Mutating a minibinder against LptE

An arginine on a strand, with a glutamate nearby, is the most distinctive residue of this site on the LPS-assembly lipoprotein LptE from an unclassified Candidatus Tectomicrobia. Every structure and every verdict on binding here came from prediction, not measurement.

Target sequence: MKRLRAGGGARLMGVLLVLLGGCGYTLEGTRRPASLGDARSIAIPIIANHTRESGLERTLTTAVRERFLLDGRLRLVDPAEADLLLEASVREYRLDPIGFSAADQVRRYRILIRTRVFLRDTQRGRSILDQEIDSESEFNISAAIGSSETARSSATSAASTRFAEDLLSLVLEGF

Starting binder, 71 residues: DEEEFFRELYELFKYYAENRDDKAFLKIRRLTRKYFKSGKRRDRFLDFLKNDGYEDSYDGKYYYDMFIKNR

Predicted starting complex, target first:
Amino acid sequence: MKRLRAGGGARLMGVLLVLLGGCGYTLEGTRRPASLGDARSIAIPIIANHTRESGLERTLTTAVRERFLLDGRLRLVDPAEADLLLEASVREYRLDPIGFSAADQVRRYRILIRTRVFLRDTQRGRSILDQEIDSESEFNISAAIGSSETARSSATSAASTRFAEDLLSLVLEGF
Amino acid sequence: DEEEFFRELYELFKYYAENRDDKAFLKIRRLTRKYFKSGKRRDRFLDFLKNDGYEDSYDGKYYYDMFIKNR
């Protein structure tokens, strides 16, 4: 066969081996999901707050924007200029008692933040992601006046940071 | 009629918020890019949203910020 000449056959085998690397693992797929295409920018509008926890939208939005900025793979821009649009809506902020004193007073809470996230390709108008993310943290109740609210606020910030990390992974790693 | 257009756009925002429809997104972006080049029209739309009981509705102000603000 004419293709059995040394130069042509070796390069064809090299390309074939790369293609046999399997669906879902490519050089580009290793760094980001194929659904993002060649998008380079993202807009992250303020997160809609459907809870009674005042200021939660700012805490979550700041955590998400900061995490994407520090990562740097997608440039943060205004929605009018973005390749990707990331909308989110926090649906639930819940405190679950998980620890009690000997007198049956609550001494430890778990915070659950339930957020719905939507990712869209702005050029095609196509939805890429529509998922719910649960983010959790815990805090202790103290007898000291004001210290329990400080602990709750810090735990809310911690849960918001975990949300931002999970959201970054979902958008940029696909999981 | 500008007020009628504003009302139709607000209803399109609500429809998008409820359905996440791809075609609604593209229509909102097209309309807002075409018709909100003037700062005065943007201000009048904000006034429209306030006067129709918008205050705590994120549907109107939220999508104004997303599609119209700083255009």

Trial 1 was R20K + L46K + R71L. The binder's loop residue R20 formed a salt bridge with target E87, packed against F118 and made a backbone hydrogen bond to R120. Binder L46 had no steady contact, and R71 rested on target A80. The predicted effect was positive, and this became the best design so far. K20 kept the arginine's contacts, K46 stayed off the interface and L71 only grazed A80. Binder N70 gained a hydrogen bond to target D78, but no single mutation can be credited.

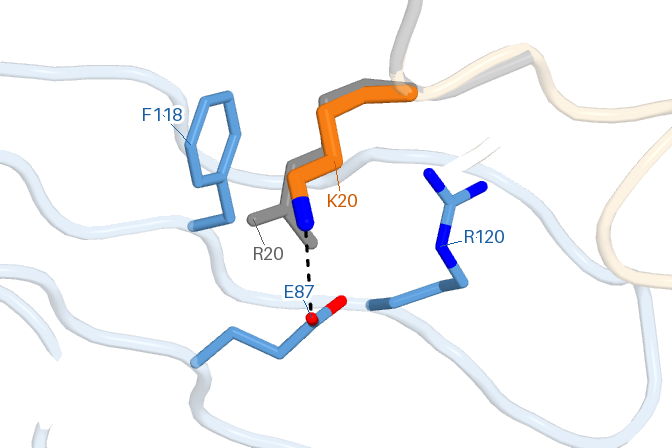
R20K beside target E87, F118 and R120, with the old side chain gray, the new one orange and target residues blue. Here and below, any dashes link polar atoms that lie close in one sampled model; the description keeps to bonds found in a majority of the models.

Trial 2, F25H, replaced a helix 2 phenylalanine lying against target L85, R120, T122 and G125. The predicted effect was strongly negative, and no reliable pose emerged. Histidine is smaller and more polar, so it probably covered this patch poorly.

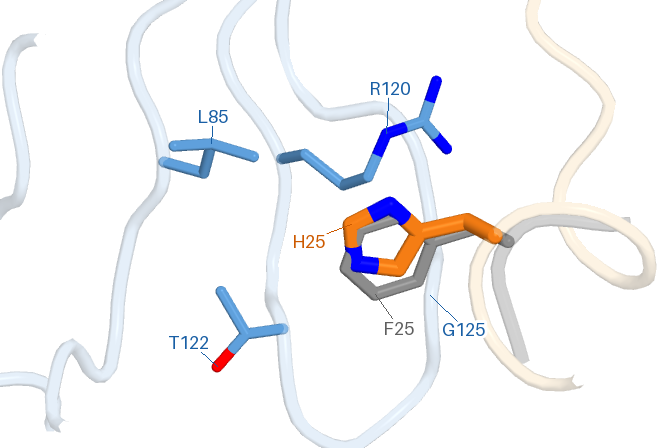
F25H with target L85, R120, T122 and G125.

In trial 3, D22R changed the helix 2 aspartate that paired with target R120, touched G125 and R126, and hydrogen-bonded to the S127 backbone. A large negative effect was predicted, with no dependable placement. The likely cause was trading a salt bridge for repulsion among the target's arginines.

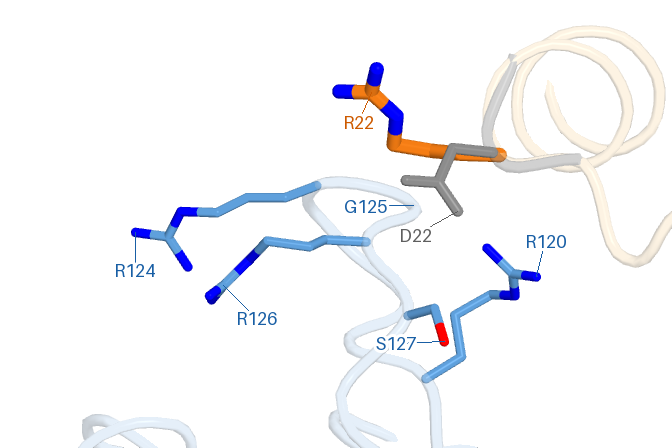
D22R laid onto the earlier pose, near target R120, R126 and S127.

Trial 4 was L26M, where the helix 2 leucine leaned on target R124 and G125. The predicted effect was neutral, so leucine stayed. Methionine kept those contacts and also reached Q123, suggesting that either greasy side chain could cover this turn.

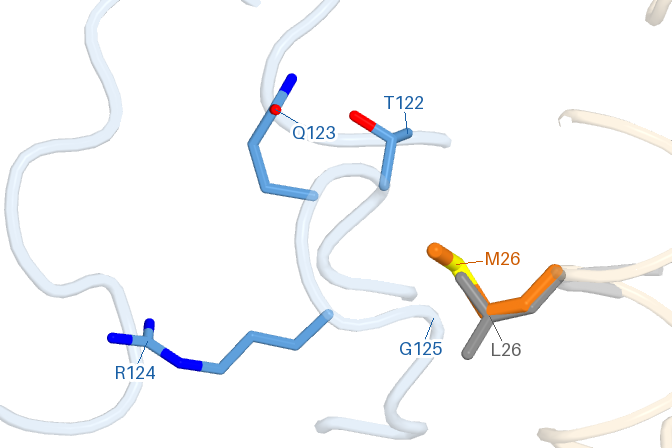
L26M beside target Q123, R124 and G125.

Trial 5 combined Y16D + D22W + Y58H + Y62R. Y16, on helix 1, hydrogen-bonded to and packed against target E87 and R120, while D22 paired with R120. On helix 4, Y58 touched target H50 and Y62 brushed P45, I46, E87 and A88. The predicted effect was sharply negative, leaving no trustworthy pose. Losing the D22 salt bridge and putting an acid near E87 were both plausible causes.

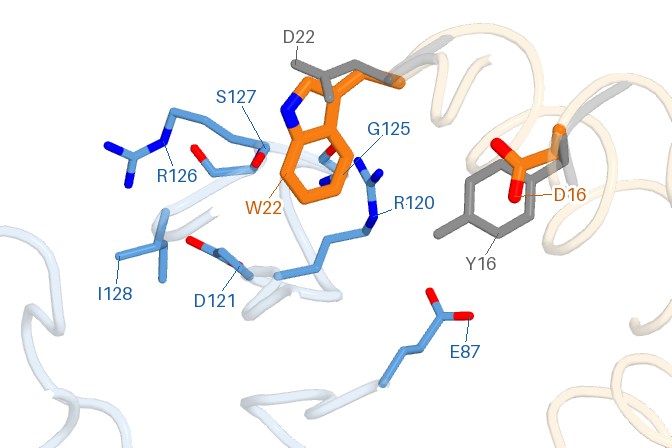
D22W and Y16D laid onto the earlier pose, near target E87, R120 and R126.

Trial 6, M66I, altered a helix 4 methionine that packed against target L85 and E87. The predicted effect came out positive, and the mutation was kept. Isoleucine contacted P45, P79 and L85, while binder Y62 now packed against E87 and binder Y63 hydrogen-bonded to it. A compact, branched side chain seemed to suit the nonpolar patch and leave E87 to the tyrosines.

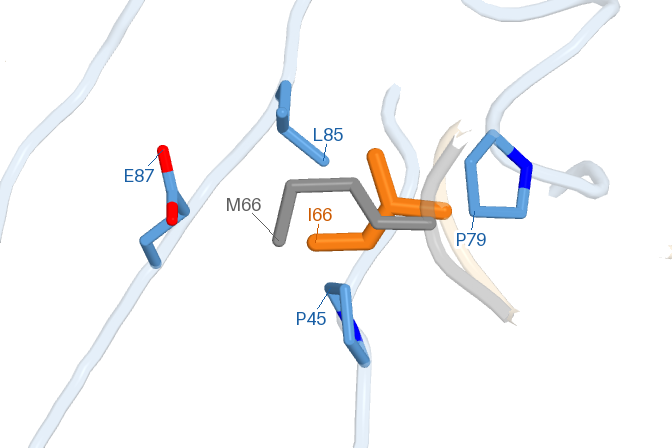
M66I among target P45, P79, L85 and E87.

Trial 7 made K20E + R33I + L71M. K20 paired with target E87, R33 on helix 2 hydrogen-bonded to the A80 backbone, and L71 grazed A80. The predicted effect was heavily negative, and the binder could not be placed with confidence. A glutamate facing E87 would be repelled, though isoleucine also could not make R33's hydrogen bond.

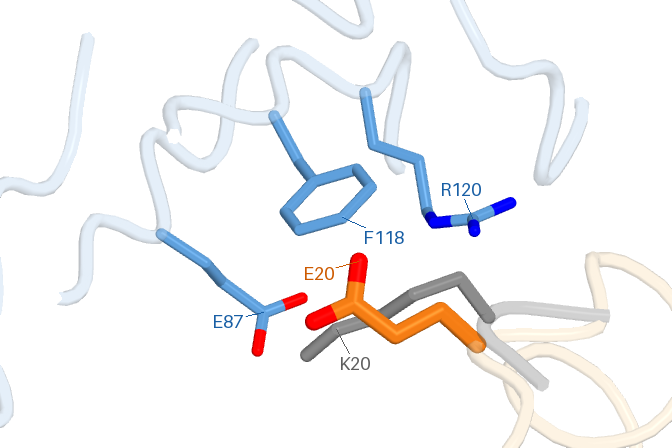
K20E laid onto the earlier pose, near target E87, F118 and R120.

Trial 8 was L71W, at the binder's last residue, which had scarcely reached target A80. The prediction showed a large negative effect. Tryptophan did pack against A80, but binder N70 lost its hydrogen bond to target D78. The bulky ring may have displaced the tail, although these contacts hardly explained so large a drop.

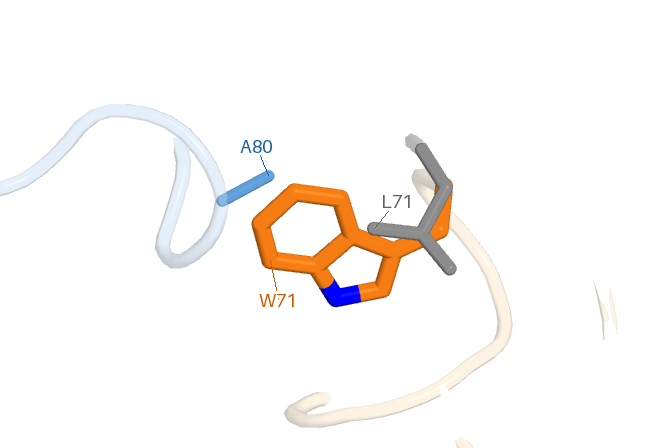
L71W next to target A80.

Trial 9 was Y16F + K20R + Y54F + D59I. Y16 hydrogen-bonded to target E87 and R120, K20 bridged to E87, and neither Y54 nor D59 had a steady contact. With a positive predicted effect, this became the best design so far. F16 gave up the hydrogen bonds but still packed against target R120. Binder R20 kept the lysine's contacts despite lying close to that like charge. F54 and I59 stayed off the interface, and binder Y63 lost its bond to E87. The contacts offered no clear reason for the gain.

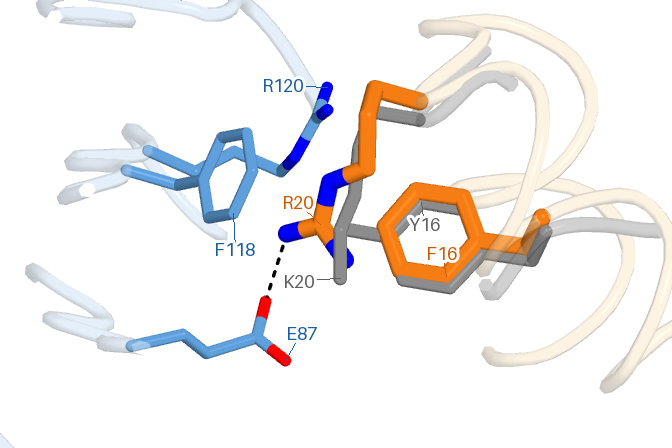
K20R and Y16F with target E87, F118 and R120.

In trial 10, R20Y + D21Q + R29I + I66L changed the arginine paired with target E87, an aspartate brushing R120, an arginine brushing T122, and the isoleucine on P45, P79 and L85. The predicted effect was strongly negative, without a credible pose. Losing the salt bridge was one suspect, but the mutations could not be separated.

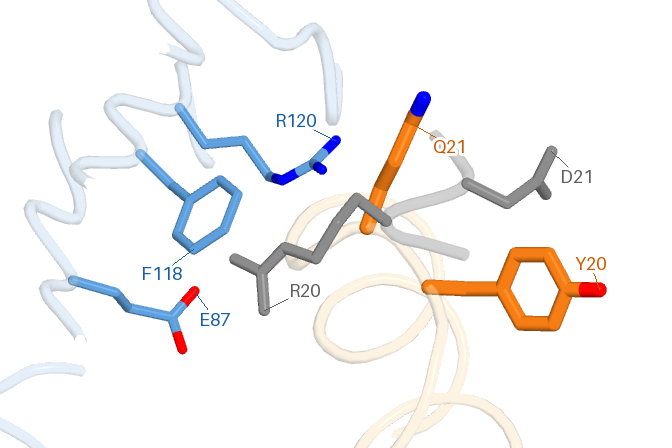
R20Y and D21Q laid onto the earlier pose, near target E87, F118 and R120.

Trial 11, Y63K, replaced a helix 4 tyrosine that now only skimmed target E87. The predicted effect was very negative, and no reliable pose remained. So light a contact did not explain this; perhaps the ring supported the binder's own fold.

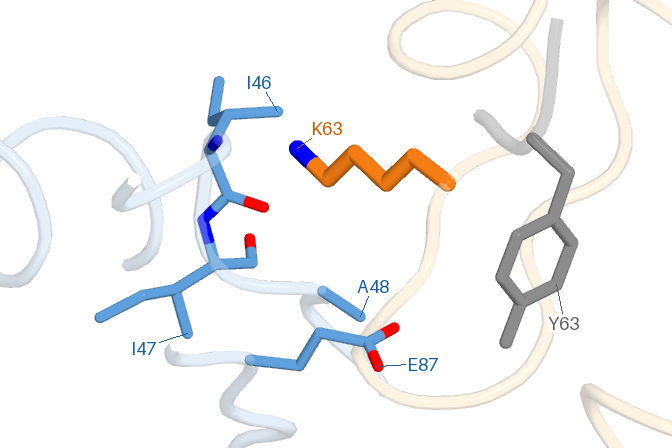
Y63K laid onto the earlier pose, near target I46, A48 and E87.

Trial 12 was I66W, at the residue seated on target P45, P79 and L85. A large negative effect was predicted. Tryptophan left both prolines, packed against A80, L85 and T122, and hydrogen-bonded to T122 and the A82 backbone. Binder D22 lost its packing on target G125, and L26 lost R124. The ring was probably too big, shifting the binder in a way that new hydrogen bonds could not repay.

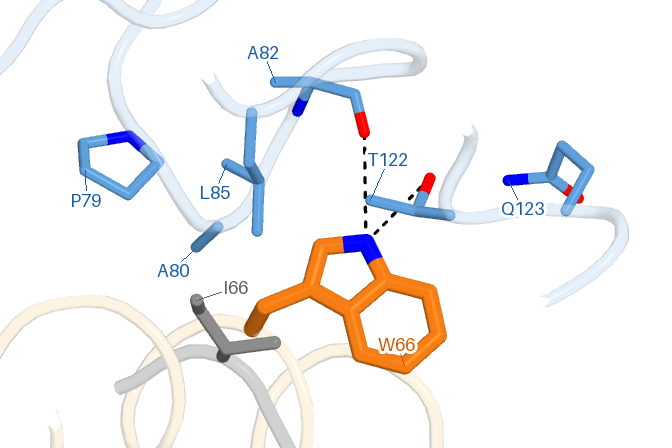
I66W with target P79, A80, L85 and T122, the old binder laid onto the new pose.

Trial 13 brought R20M + D22N + R29S + Y62H. R20 and D22 formed salt bridges with target E87 and R120 respectively, R29 brushed T122, and Y62 hydrogen-bonded to and packed against E87. The predicted effect was deeply negative, with no convincing placement. Neutralizing both charged partners was a likely contributor, though neither change was tested alone.

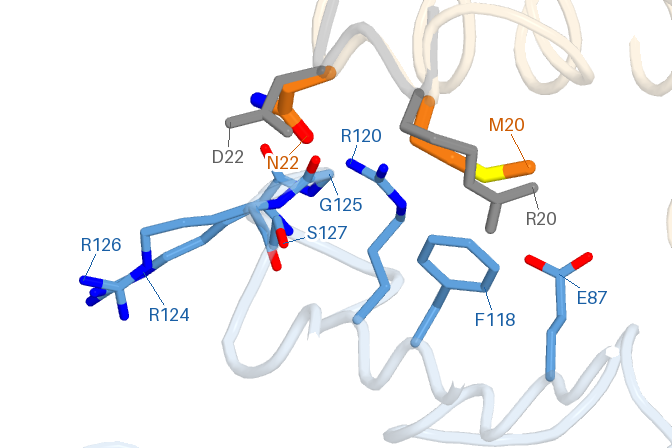
R20M and D22N laid onto the earlier pose, near target E87, R120 and R126.

Trial 14 was F16Y + R20K + K27L. F16 packed against target R120, R20 paired with E87, and K27 had no steady contact. Here the predicted effect was negative. Y16 regained its hydrogen bonds to E87 and R120 and binder Y63 bonded to E87, but K20 formed no salt bridge, Y62 lost E87 and I66 lost target P79. L27 stayed off the interface. The rearrangement around E87 may have cost more than it gained, although Y16 and K20 had coexisted in earlier best designs.

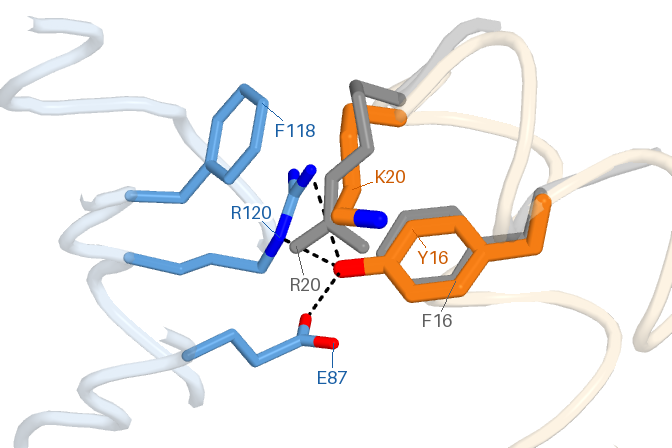
R20K and F16Y beside target E87, F118 and R120.

Trial 15, R29Q, changed the helix 2 arginine that brushed target T122. The predicted effect was negligible, so arginine was retained. Glutamine hydrogen-bonded to the T122 backbone, which suggested that neither that bond nor the charge mattered much.

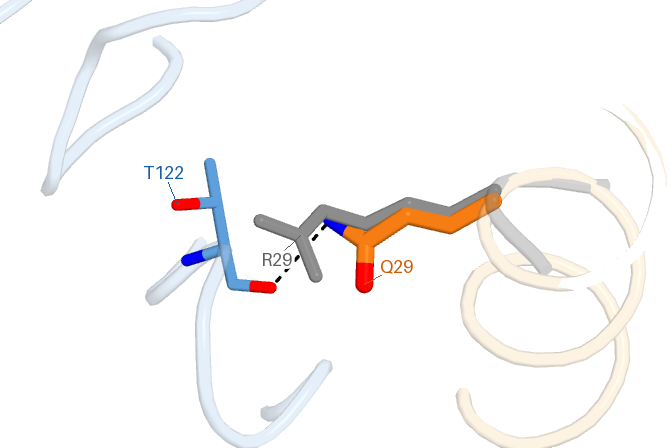
R29Q next to target T122.

The best design overall came from trial 9 and was predicted to bind far better than the start, with a confidently modelled interface. It carried Y16F + L46K + Y54F + D59I + M66I + R71L, with position 20 back at arginine.

Final binder: DEEEFFRELYELFKYFAENRDDKAFLKIRRLTRKYFKSGKRRDRFKDFLKNDGFEDSYIGKYYYDIFIKNL

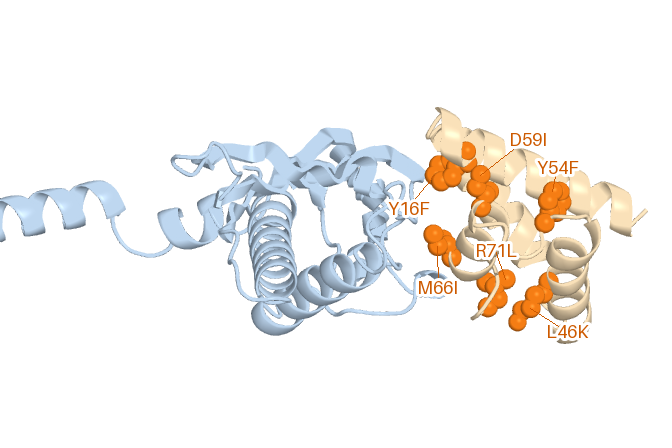
The final complex, with the target pale blue, the binder pale orange and side chains that differ from the start as orange spheres.

For this target, the predictions favored complementary charges: aspartate at binder position 22 facing target R120, and arginine or lysine at 20 facing target E87, though position 20 was never changed alone. They also favored phenylalanine at 25 and an aromatic ring at 16 against target R120, compact isoleucine at 66 on the P45, P79 and L85 patch, and tyrosine at 63. Binder Y62, R33 and N70 supplied hydrogen bonds in the final model but were not tested singly. Position 26 accepted leucine or methionine, and 29 accepted arginine or glutamine. The changes to avoid, by these predictions, were reversing or removing the paired charges, histidine at 25, lysine at 63, and tryptophan at 66 or 71.